The starting design is a minibinder of 82 residues, set against a 3-hydroxyacyl-ACP dehydratase from Bacteroidales. Every structure and every binding outcome described here is computed, not measured.

Target sequence: MLLNSYFEITNKVATDDGFRYSVKLNPDHEVYKGHFPGMPVCPGVCSTQMIRECIQEATGVKLLISELKQVKFSSLITPNENPNLDIVFSLSDEGDSYKTKCTIESGDTTFLTLKGELKKMQ

Starting binder sequence: QPNLNPSEIAFYKFFLGLPLSEEQLKEVKKNPDYVKGFTLDELKERIKELIRKEPKSREQLKKNIPFLGEAIAKVAQEVLNQ

Modelled complex:
Amino acid sequence: MLLNSYFEITNKVATDDGFRYSVKLNPDHEVYKGHFPGMPVCPGVCSTQMIRECIQEATGVKLLISELKQVKFSSLITPNENPNLDIVFSLSDEGDSYKTKCTIESGDTTFLTLKGELKKMQ
Amino acid sequence: QPNLNPSEIAFYKFFLGLPLSEEQLKEVKKNPDYVKGFTLDELKERIKELIRKEPKSREQLKKNIPFLGEAIAKVAQEVLNQ
Repeated sequence: MLLNSYFEITNKVATDDGFRYSVKLNPDHEVYKGHFPGMPVCPGVCSTQMIRECIQEATGVKLLISELKQVKFSSLITPNENPNLDIVFSLSDEGDSYKTKCTIESGDTTFLTLKGELKKMQ
Repeated sequence: QPNLNPSEIAFYKFFLGLPLSEEQLKEVKKNPDYVKGFTLDELKERIKELIRKEPKSREQLKKNIPFLGEAIAKVAQEVLNQ
């Protein structure tokens, strides 16, 4: 669980087919000691986990990543320079799963684009 | 059995939060539209090959388990138990 240690949710707005979550990164998180000393950069996996946790919050459903159909890292996320991010996602309910398209952005900068599938857990 | 090229090694290390060499970091920055798709089974095979080629990454991958999320952490732990 990265929520409230790696990042915190600062705002949530519903959209036509999903949500926009505003988040604030913690640049002092211990993951940055190894990634990278003196130059914190968000690991790709922490970005995908943050997305999953926001979708779990939005749906109230426990979810596991079942597939990453496409992950595009358009720019490195540096938490000291860009601690405030928007996570914008759409959801398609497939019954046993959600299909999602998601971006992580700040202003006009897109850091990540993702297409994936999240399996619903009971 | 996957045969990871240097660009793929840099990508998966960046994805898994593993330390990058200066050359690997340049590779990640050089490809801003770095696009990959994979299933969890494919990720498992990519991690196996990564650890085989760079055994030093094993220890940091163990430390990263709490940050990987449940699905990816399970895959990484399966490789680490081998």

The binder sits with its first helix against the target, F11 on target F73, F14 against target H35, F73 and L76, and F15 against target G44, V45, L68 and F73. Binder L20 and L25 cover target F36, and binder K29 rests on target L76. From P32 to F38, a loop and a short strand of the binder run alongside a target strand and the loop that follows it, making backbone hydrogen bonds to target S74, F73, V71 and L68. In the binder's fourth and fifth helices, F67 lies on target H29, E30 and V31, while L68 and I72 meet target V45.

Each trial edits the running best, which at first is this design, and is compared with it. Edits always refer to binder positions.

The first trial is V35E, and the model reports essentially unaltered binding to the target. In the binder loop, V35 rests against target Q70 and K72. Glutamate gives up the Q70 contact but stays on K72 and forms a salt bridge with it, and binder F14 settles against target G44. An exposed salt bridge often earns little, because both charges must shed water to pair, so this may be an even trade. The edit is not kept.

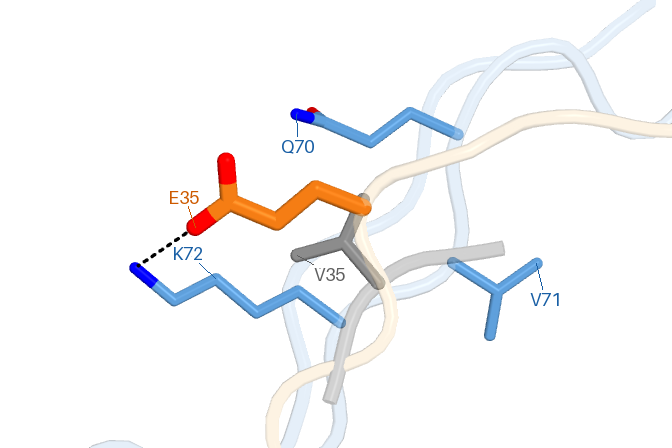
Close-up of V35E with target Q70, V71 and K72, showing, as in all the close-ups, the old side chain in gray, the new one in orange and target residues in blue. The close-ups each come from a single predicted structure, whose polar contacts are dashed; only those that persist from model to model count as bonds in the text.

Applied to the running best, F15S is predicted to disfavor binding strongly. F15, in the first helix, lies against target G44, V45, L68 and F73, and its backbone hydrogen-bonds to V45. With serine there, the model cannot place the binder reliably. Since this is a lone edit, the loss belongs to position 15. The likely reason is that a small polar side chain cannot cover the nonpolar surface that the ring covers.

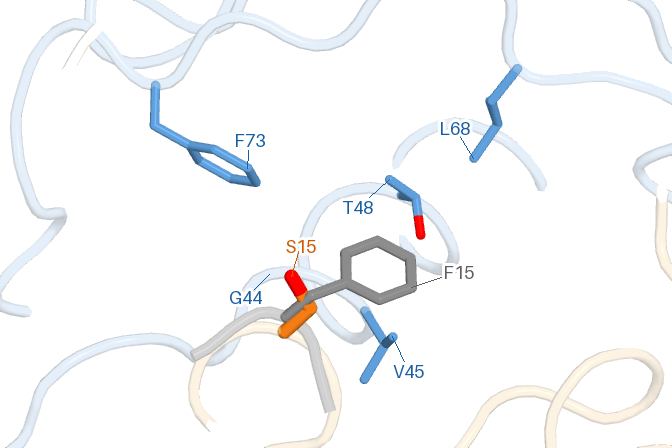
Close-up of F15S with target G44, V45, T48, L68 and F73.

The F11M/T39W variant is expected to bind much less strongly. Methionine in the first helix still touches target F73, and tryptophan, just past the binder strand, still touches target E67. The differences appear in between. Binder D33 loses its salt bridge to target K72 and binder V35 leaves target Q70 and K72, while binder Y34 moves onto K72 and new backbone bonds form to target V71 and K69. The segment seems to settle less favorably despite those bonds, though we cannot say which edit is responsible.

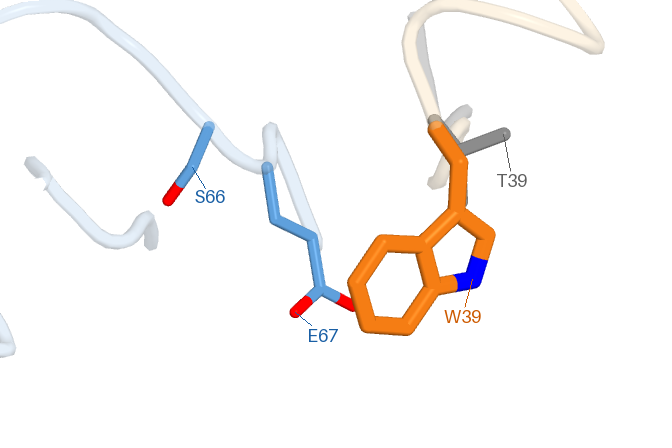
Close-up of T39W with target S66 and E67.

With K36R introduced, the computed affinity holds steady. This strand residue hydrogen-bonds to target V71 through its backbone, and arginine does the same. One long, positive side chain replaces another while the main chain supplies the contact, so there is little reason to expect a difference. The starting design remains the running best.

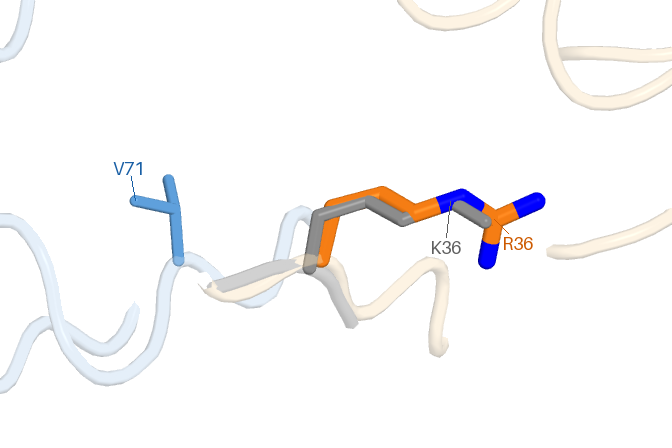
Close-up of K36R with target V71.

In the P32Y/F67K variant, the modelled association with the target is far weaker than in the running best. Loop residue P32 makes a backbone bond to target S74, whereas tyrosine lacks it and only brushes target F73. In the fourth helix, F67 lies on target H29, E30 and V31, whereas lysine merely grazes E30, V31, V45 and C46. A flexible, charged chain is plausibly a poor substitute for a flat ring, but both sites lose contact and either could be costly. A new contact between binder L25 and target M39 does not make up the difference.

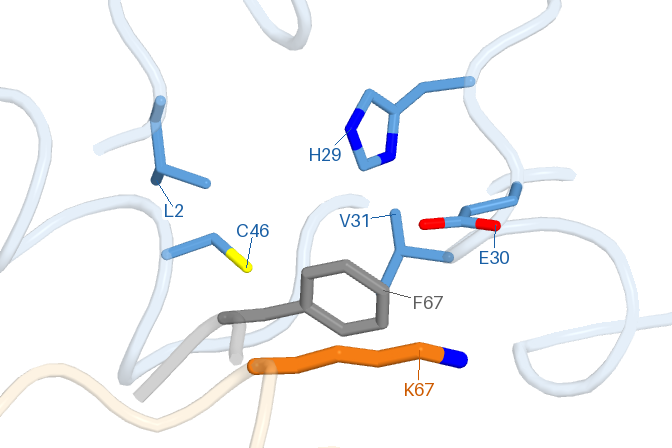
Close-up of F67K with target L2, H29, E30, V31 and C46.

For F15Q/F67S, the model reports severely impaired binding. Two aromatic rings give way to polar groups, one over target V45 and F73 and the other over target V31, and no dependable binding arrangement emerges. The result agrees with F15S. It tells us little about position 67, since losing F15 could be enough to explain it.

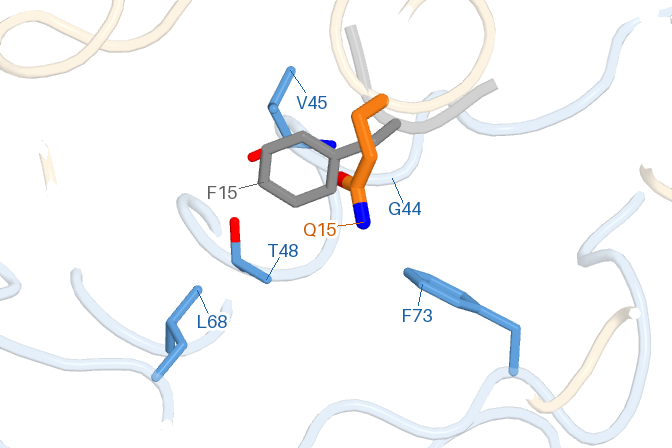
Close-up of F15Q with target G44, V45, T48, L68 and F73.

Applied to the running best, F15E/V35Y weighs heavily against binding in the prediction. The binder's position on the target is again uncertain, so there are no new contacts to read. Glutamate would bring a charge to the nonpolar patch around target V45, L68 and F73, where burying it should be expensive. Whatever tyrosine might do beside target Q70 and K72 cannot be judged from this pair.

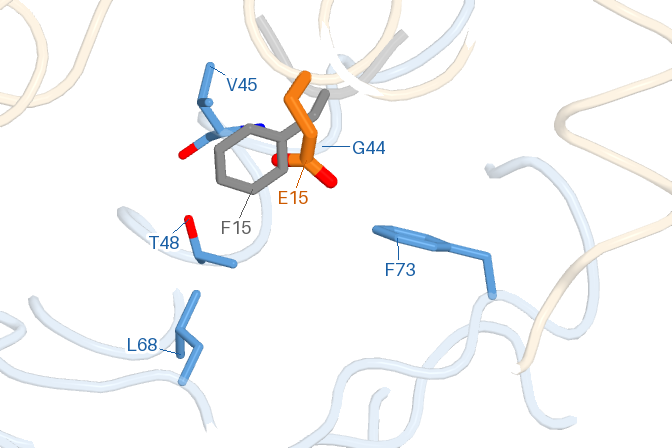
Close-up of F15E with target G44, V45, T48, L68 and F73.

The K29Q/F67Y variant is predicted to bind about as strongly as the running best. Glutamine in the second helix rests on target L76 as lysine does, suggesting that the contact needs no positive charge. Tyrosine at 67 stays on target H29 and V31, though it lets go of E30. Keeping the aromatic ring appears to preserve most of what this position offers. Neither edit is carried forward.

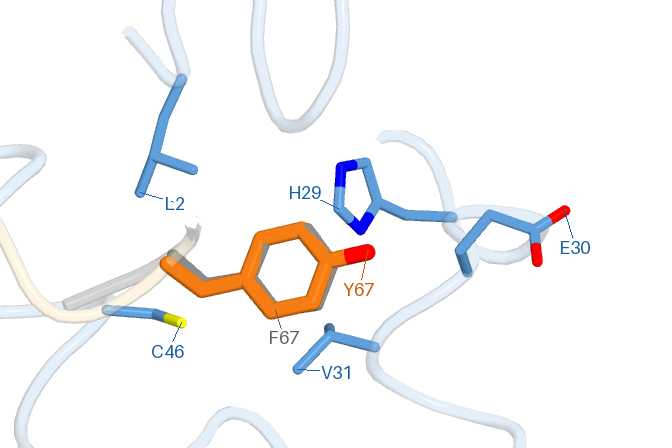
Close-up of F67Y with target L2, H29, E30, V31 and C46.

With A71I introduced, the computed affinity falls sharply. Alanine, in the fifth helix, is only just within reach of target L64 and I65. Isoleucine makes a fuller contact with L64, but elsewhere binder F15 loses target F73, while binder F14 gains target G44. One reading is that the bulky, branched side chain acts as a wedge and shifts the binder on the target. Adding nonpolar contact in one place can cost a better fit in another.

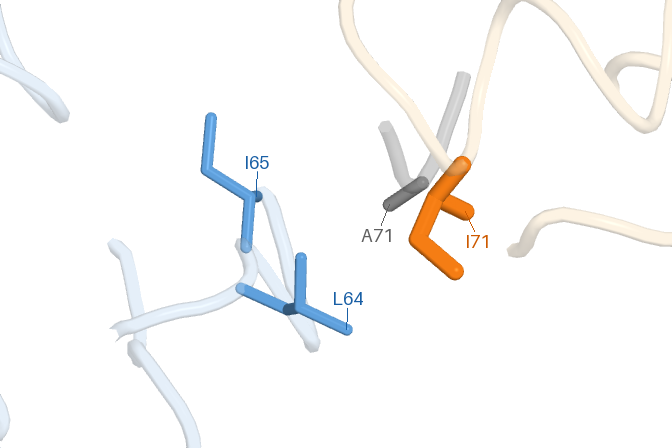
Close-up of A71I with target L64 and I65.

In the F15D/L40N variant, the predicted hold on the target is much weaker than in the running best. The model finds no trustworthy placement for it. Aspartate puts a short, charged group where F15 meets target V45 and F73, and asparagine replaces the third-helix leucine that rests on target S66. The effect of L40N cannot be separated, but the pattern at 15 is consistent: polar replacements, charged or neutral, all accompany a large loss.

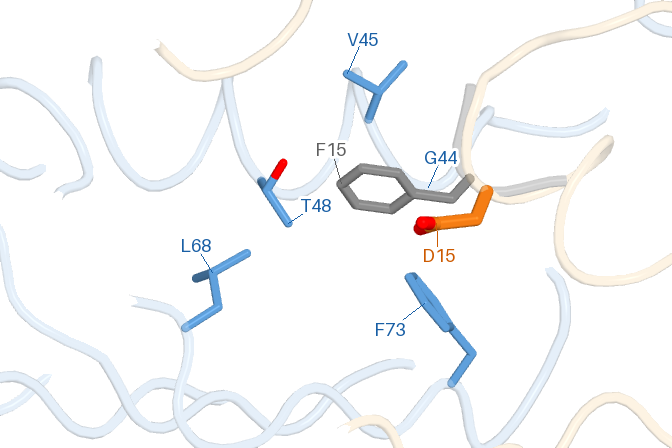
Close-up of F15D with target G44, V45, T48, L68 and F73.

For F14S/G37Q, the model reports greatly impaired binding. F14 spans target H35, F73 and L76 and makes a backbone bond to target G44, whereas serine offers only a hydrogen bond to H35. In the binder strand, glutamine reaches target Q70 and hydrogen-bonds to it, where glycine hardly makes contact. The surroundings shift too: binder F15 leaves target L68 and bonds to target G44, binder V28 meets target L76, and the salt bridge from binder D33 disappears. The new polar contacts probably cannot repay the loss of a buried ring, although replacing glycine may have its own cost.

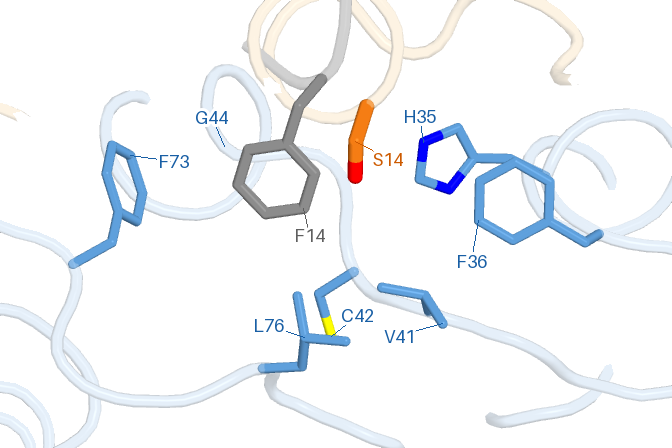
Close-up of F14S with target H35, F36, G44, F73 and L76.

Applied to the running best, L16V/F67L is expected to disfavor binding. Position 16, in the first helix, only skims target V45 with either side chain. Leucine at 67 keeps target V31 but loses H29 and E30, and binder T39 comes off target E67. Set beside the tyrosine variant, this suggests that position 67 benefits from a broad ring, beyond simply being nonpolar, though L16V may contribute. Binder F14 again gains target G44, a contact that evidently does not ensure an improvement.

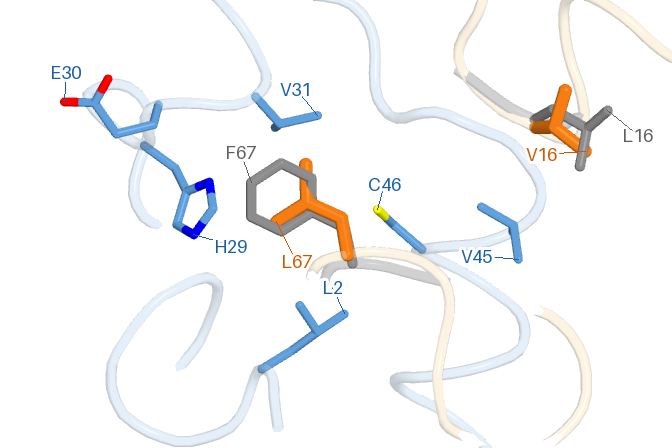
Close-up of L16V/F67L with target H29, E30, V31, V45 and C46.

The N31V/P32T variant probably binds about as strongly as the running best, going by the prediction. N31, in the second helix, has no lasting contact with the target, and valine there just reaches target F73. Threonine at 32 also grazes F73 and lacks the backbone bond that proline makes to target S74. That bond therefore seems dispensable, at least in this combination. The pair is not kept.

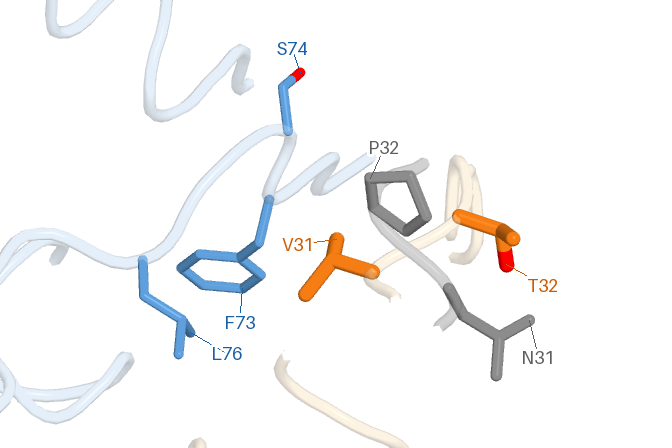
Close-up of N31V/P32T with target F73, S74 and L76.

With F11S/E70K introduced, the modelled affinity falls. Serine at 11 no longer reaches target F73. In the fifth helix, lysine at 70 still lies on target L64, but it loses glutamate's salt bridge to target K62 and brings a like charge near that residue. The binder's loop and strand also loosen, with V35 leaving target Q70 and K72, and K36 losing its backbone bond to target V71. Both edits remove something, and their shares of the loss are unknown.

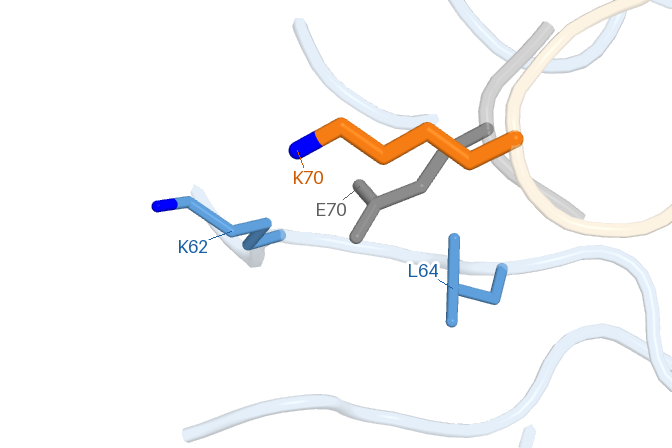
Close-up of E70K with target K62 and L64.

In the V28A/Y34L variant, the computed attachment to the target is weaker than in the running best. V28, in the second helix, lightly touches target L76, and alanine falls short of it. Y34 makes a backbone bond to target F73, whereas leucine only brushes target V71, K72 and F73. Leucine has the same backbone groups, so the lost bond suggests that one or both original side chains help hold this loop in position.

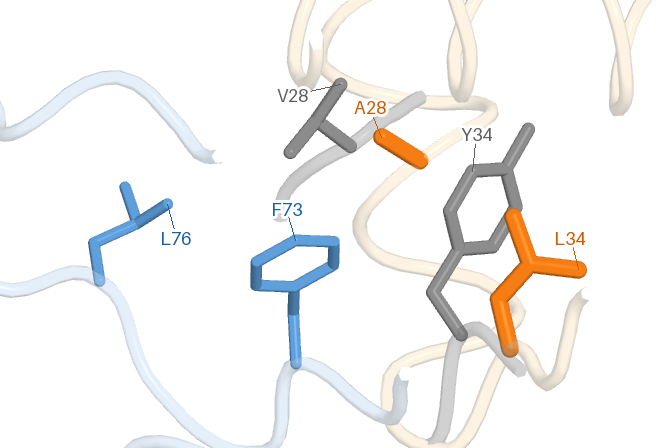
Close-up of V28A/Y34L with target F73 and L76.

For P32M, the model reports improved binding to the target. In place of proline's backbone bond to target S74, methionine lies along target F73, S74, S75 and L76. Binder F14 trades target H35 for G44, and binder D33 loses its salt bridge to target K72, yet the balance is favorable. A long, flexible, nonpolar side chain can presumably follow this surface in a way that short threonine and rigid tyrosine do not, although those were tried only alongside other edits. P32M is carried forward as the new running best.

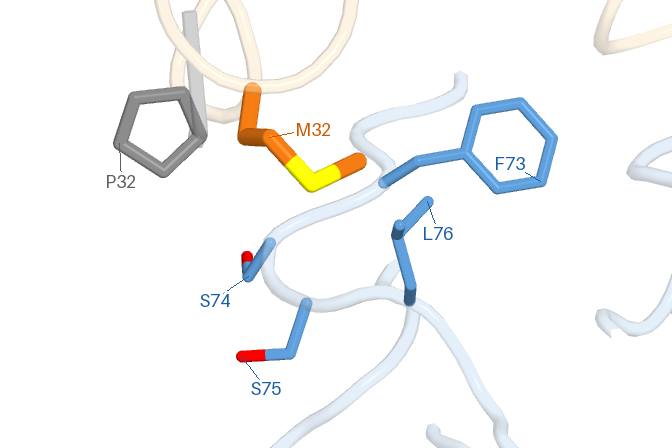
Close-up of P32M with target F73, S74, S75 and L76.

Applied to the running best, which now contains M32, F14K/L16F is predicted to disfavor binding severely. The model no longer settles on a convincing complex. Lysine would place a charge where F14 lies against target G44, F73 and L76, and phenylalanine adds bulk at a position that only skims target V45. Either could disturb the first helix, but the result fits the earlier serine variant in suggesting that position 14 needs its ring.

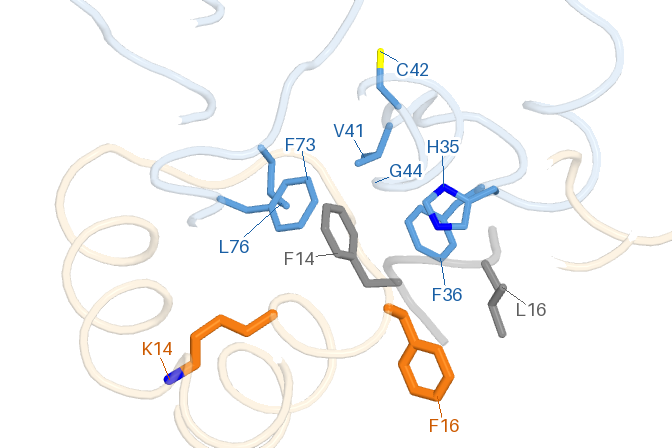
Close-up of F14K/L16F, with the variant laid onto the earlier design's pose, showing target H35, F36, G44, F73 and L76.

The V35E/K36Y variant is expected to bind more strongly. Glutamate at 35 hydrogen-bonds to target Q70 and lies against target K72, and tyrosine at 36 keeps the backbone bond to target V71. Elsewhere, binder F14 regains target H35, binder L25 meets target F36, and binder D33 forms a backbone bond to target F73. Tyrosine is well suited to strands and may steady this segment. Still, V35E alone was neutral in the starting design and K36Y is never tried alone, so the gain belongs to the pair in the presence of M32. Both edits join the running best.

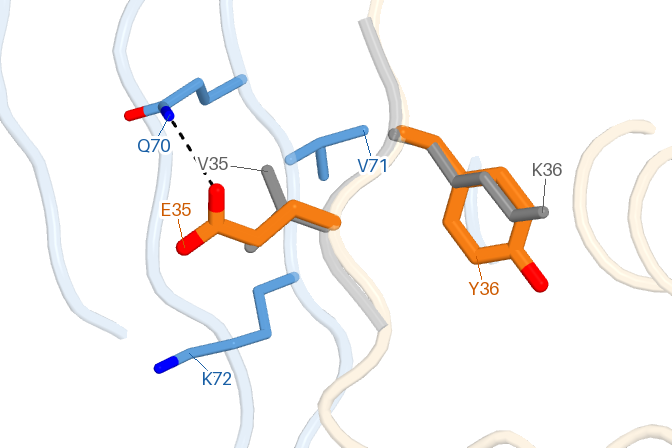
Close-up of V35E/K36Y with target Q70, V71 and K72.

With S57I introduced, the predicted affinity is essentially unchanged. Position 57, in the fourth helix, makes no persistent contact with the target as either serine or isoleucine. Binder D33 loses its contacts with target F73 and S74 at no evident cost, and the contacts do not explain how the edit would cause that shift. The edit is not kept.

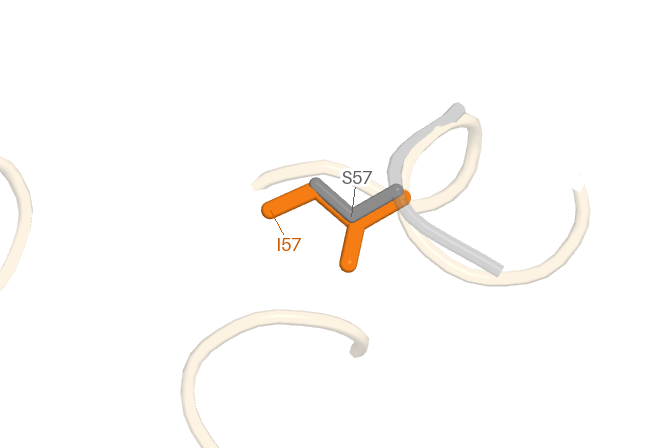
Close-up of S57I, with no target residue near enough to be drawn.

The best design overall is P32M/V35E/K36Y. It is predicted to bind far more strongly than the starting design, and its interface is modelled with confidence.

Final binder sequence: QPNLNPSEIAFYKFFLGLPLSEEQLKEVKKNMDYEYGFTLDELKERIKELIRKEPKSREQLKKNIPFLGEAIAKVAQEVLNQ

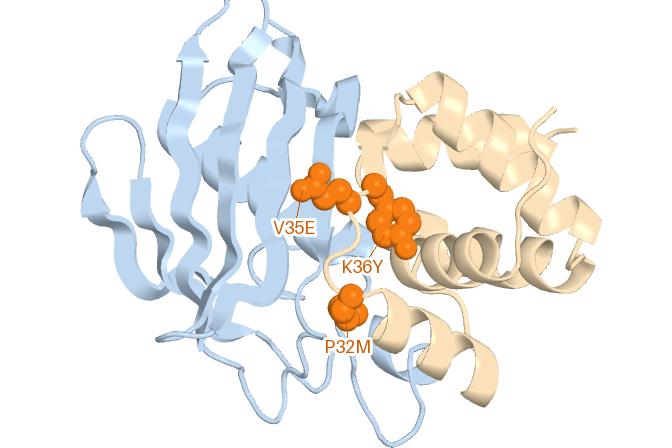
The whole final complex, with the target in pale blue, the binder in pale orange and the side chains that differ from the start as orange spheres.

For this target, the predictions favor large nonpolar side chains on the surface formed by its G44, V45, L68, F73 and L76. Phenylalanine at binder position 15 has the clearest support, followed by phenylalanine at 14. Keeping F11 beside them and an aromatic ring at 67, over target H29 and V31, also looks favorable, though that evidence comes from paired edits. Methionine at binder position 32 extends the coverage along target F73 to L76. Beside the target strand, the predictions favor preserved backbone pairing, with binder Y34 retained and E35 and Y36 together near target Q70, V71 and K72.

They argue against polar or charged residues at binder positions 14 and 15, and against isoleucine at 71, where alanine fits better. More tentatively, they discourage nonaromatic residues at 67 and a positive charge at 70, near target K62. An added salt bridge or hydrogen bond brings no dependable predicted gain, and the designs that fare best add contact while keeping the aromatic side chains seated.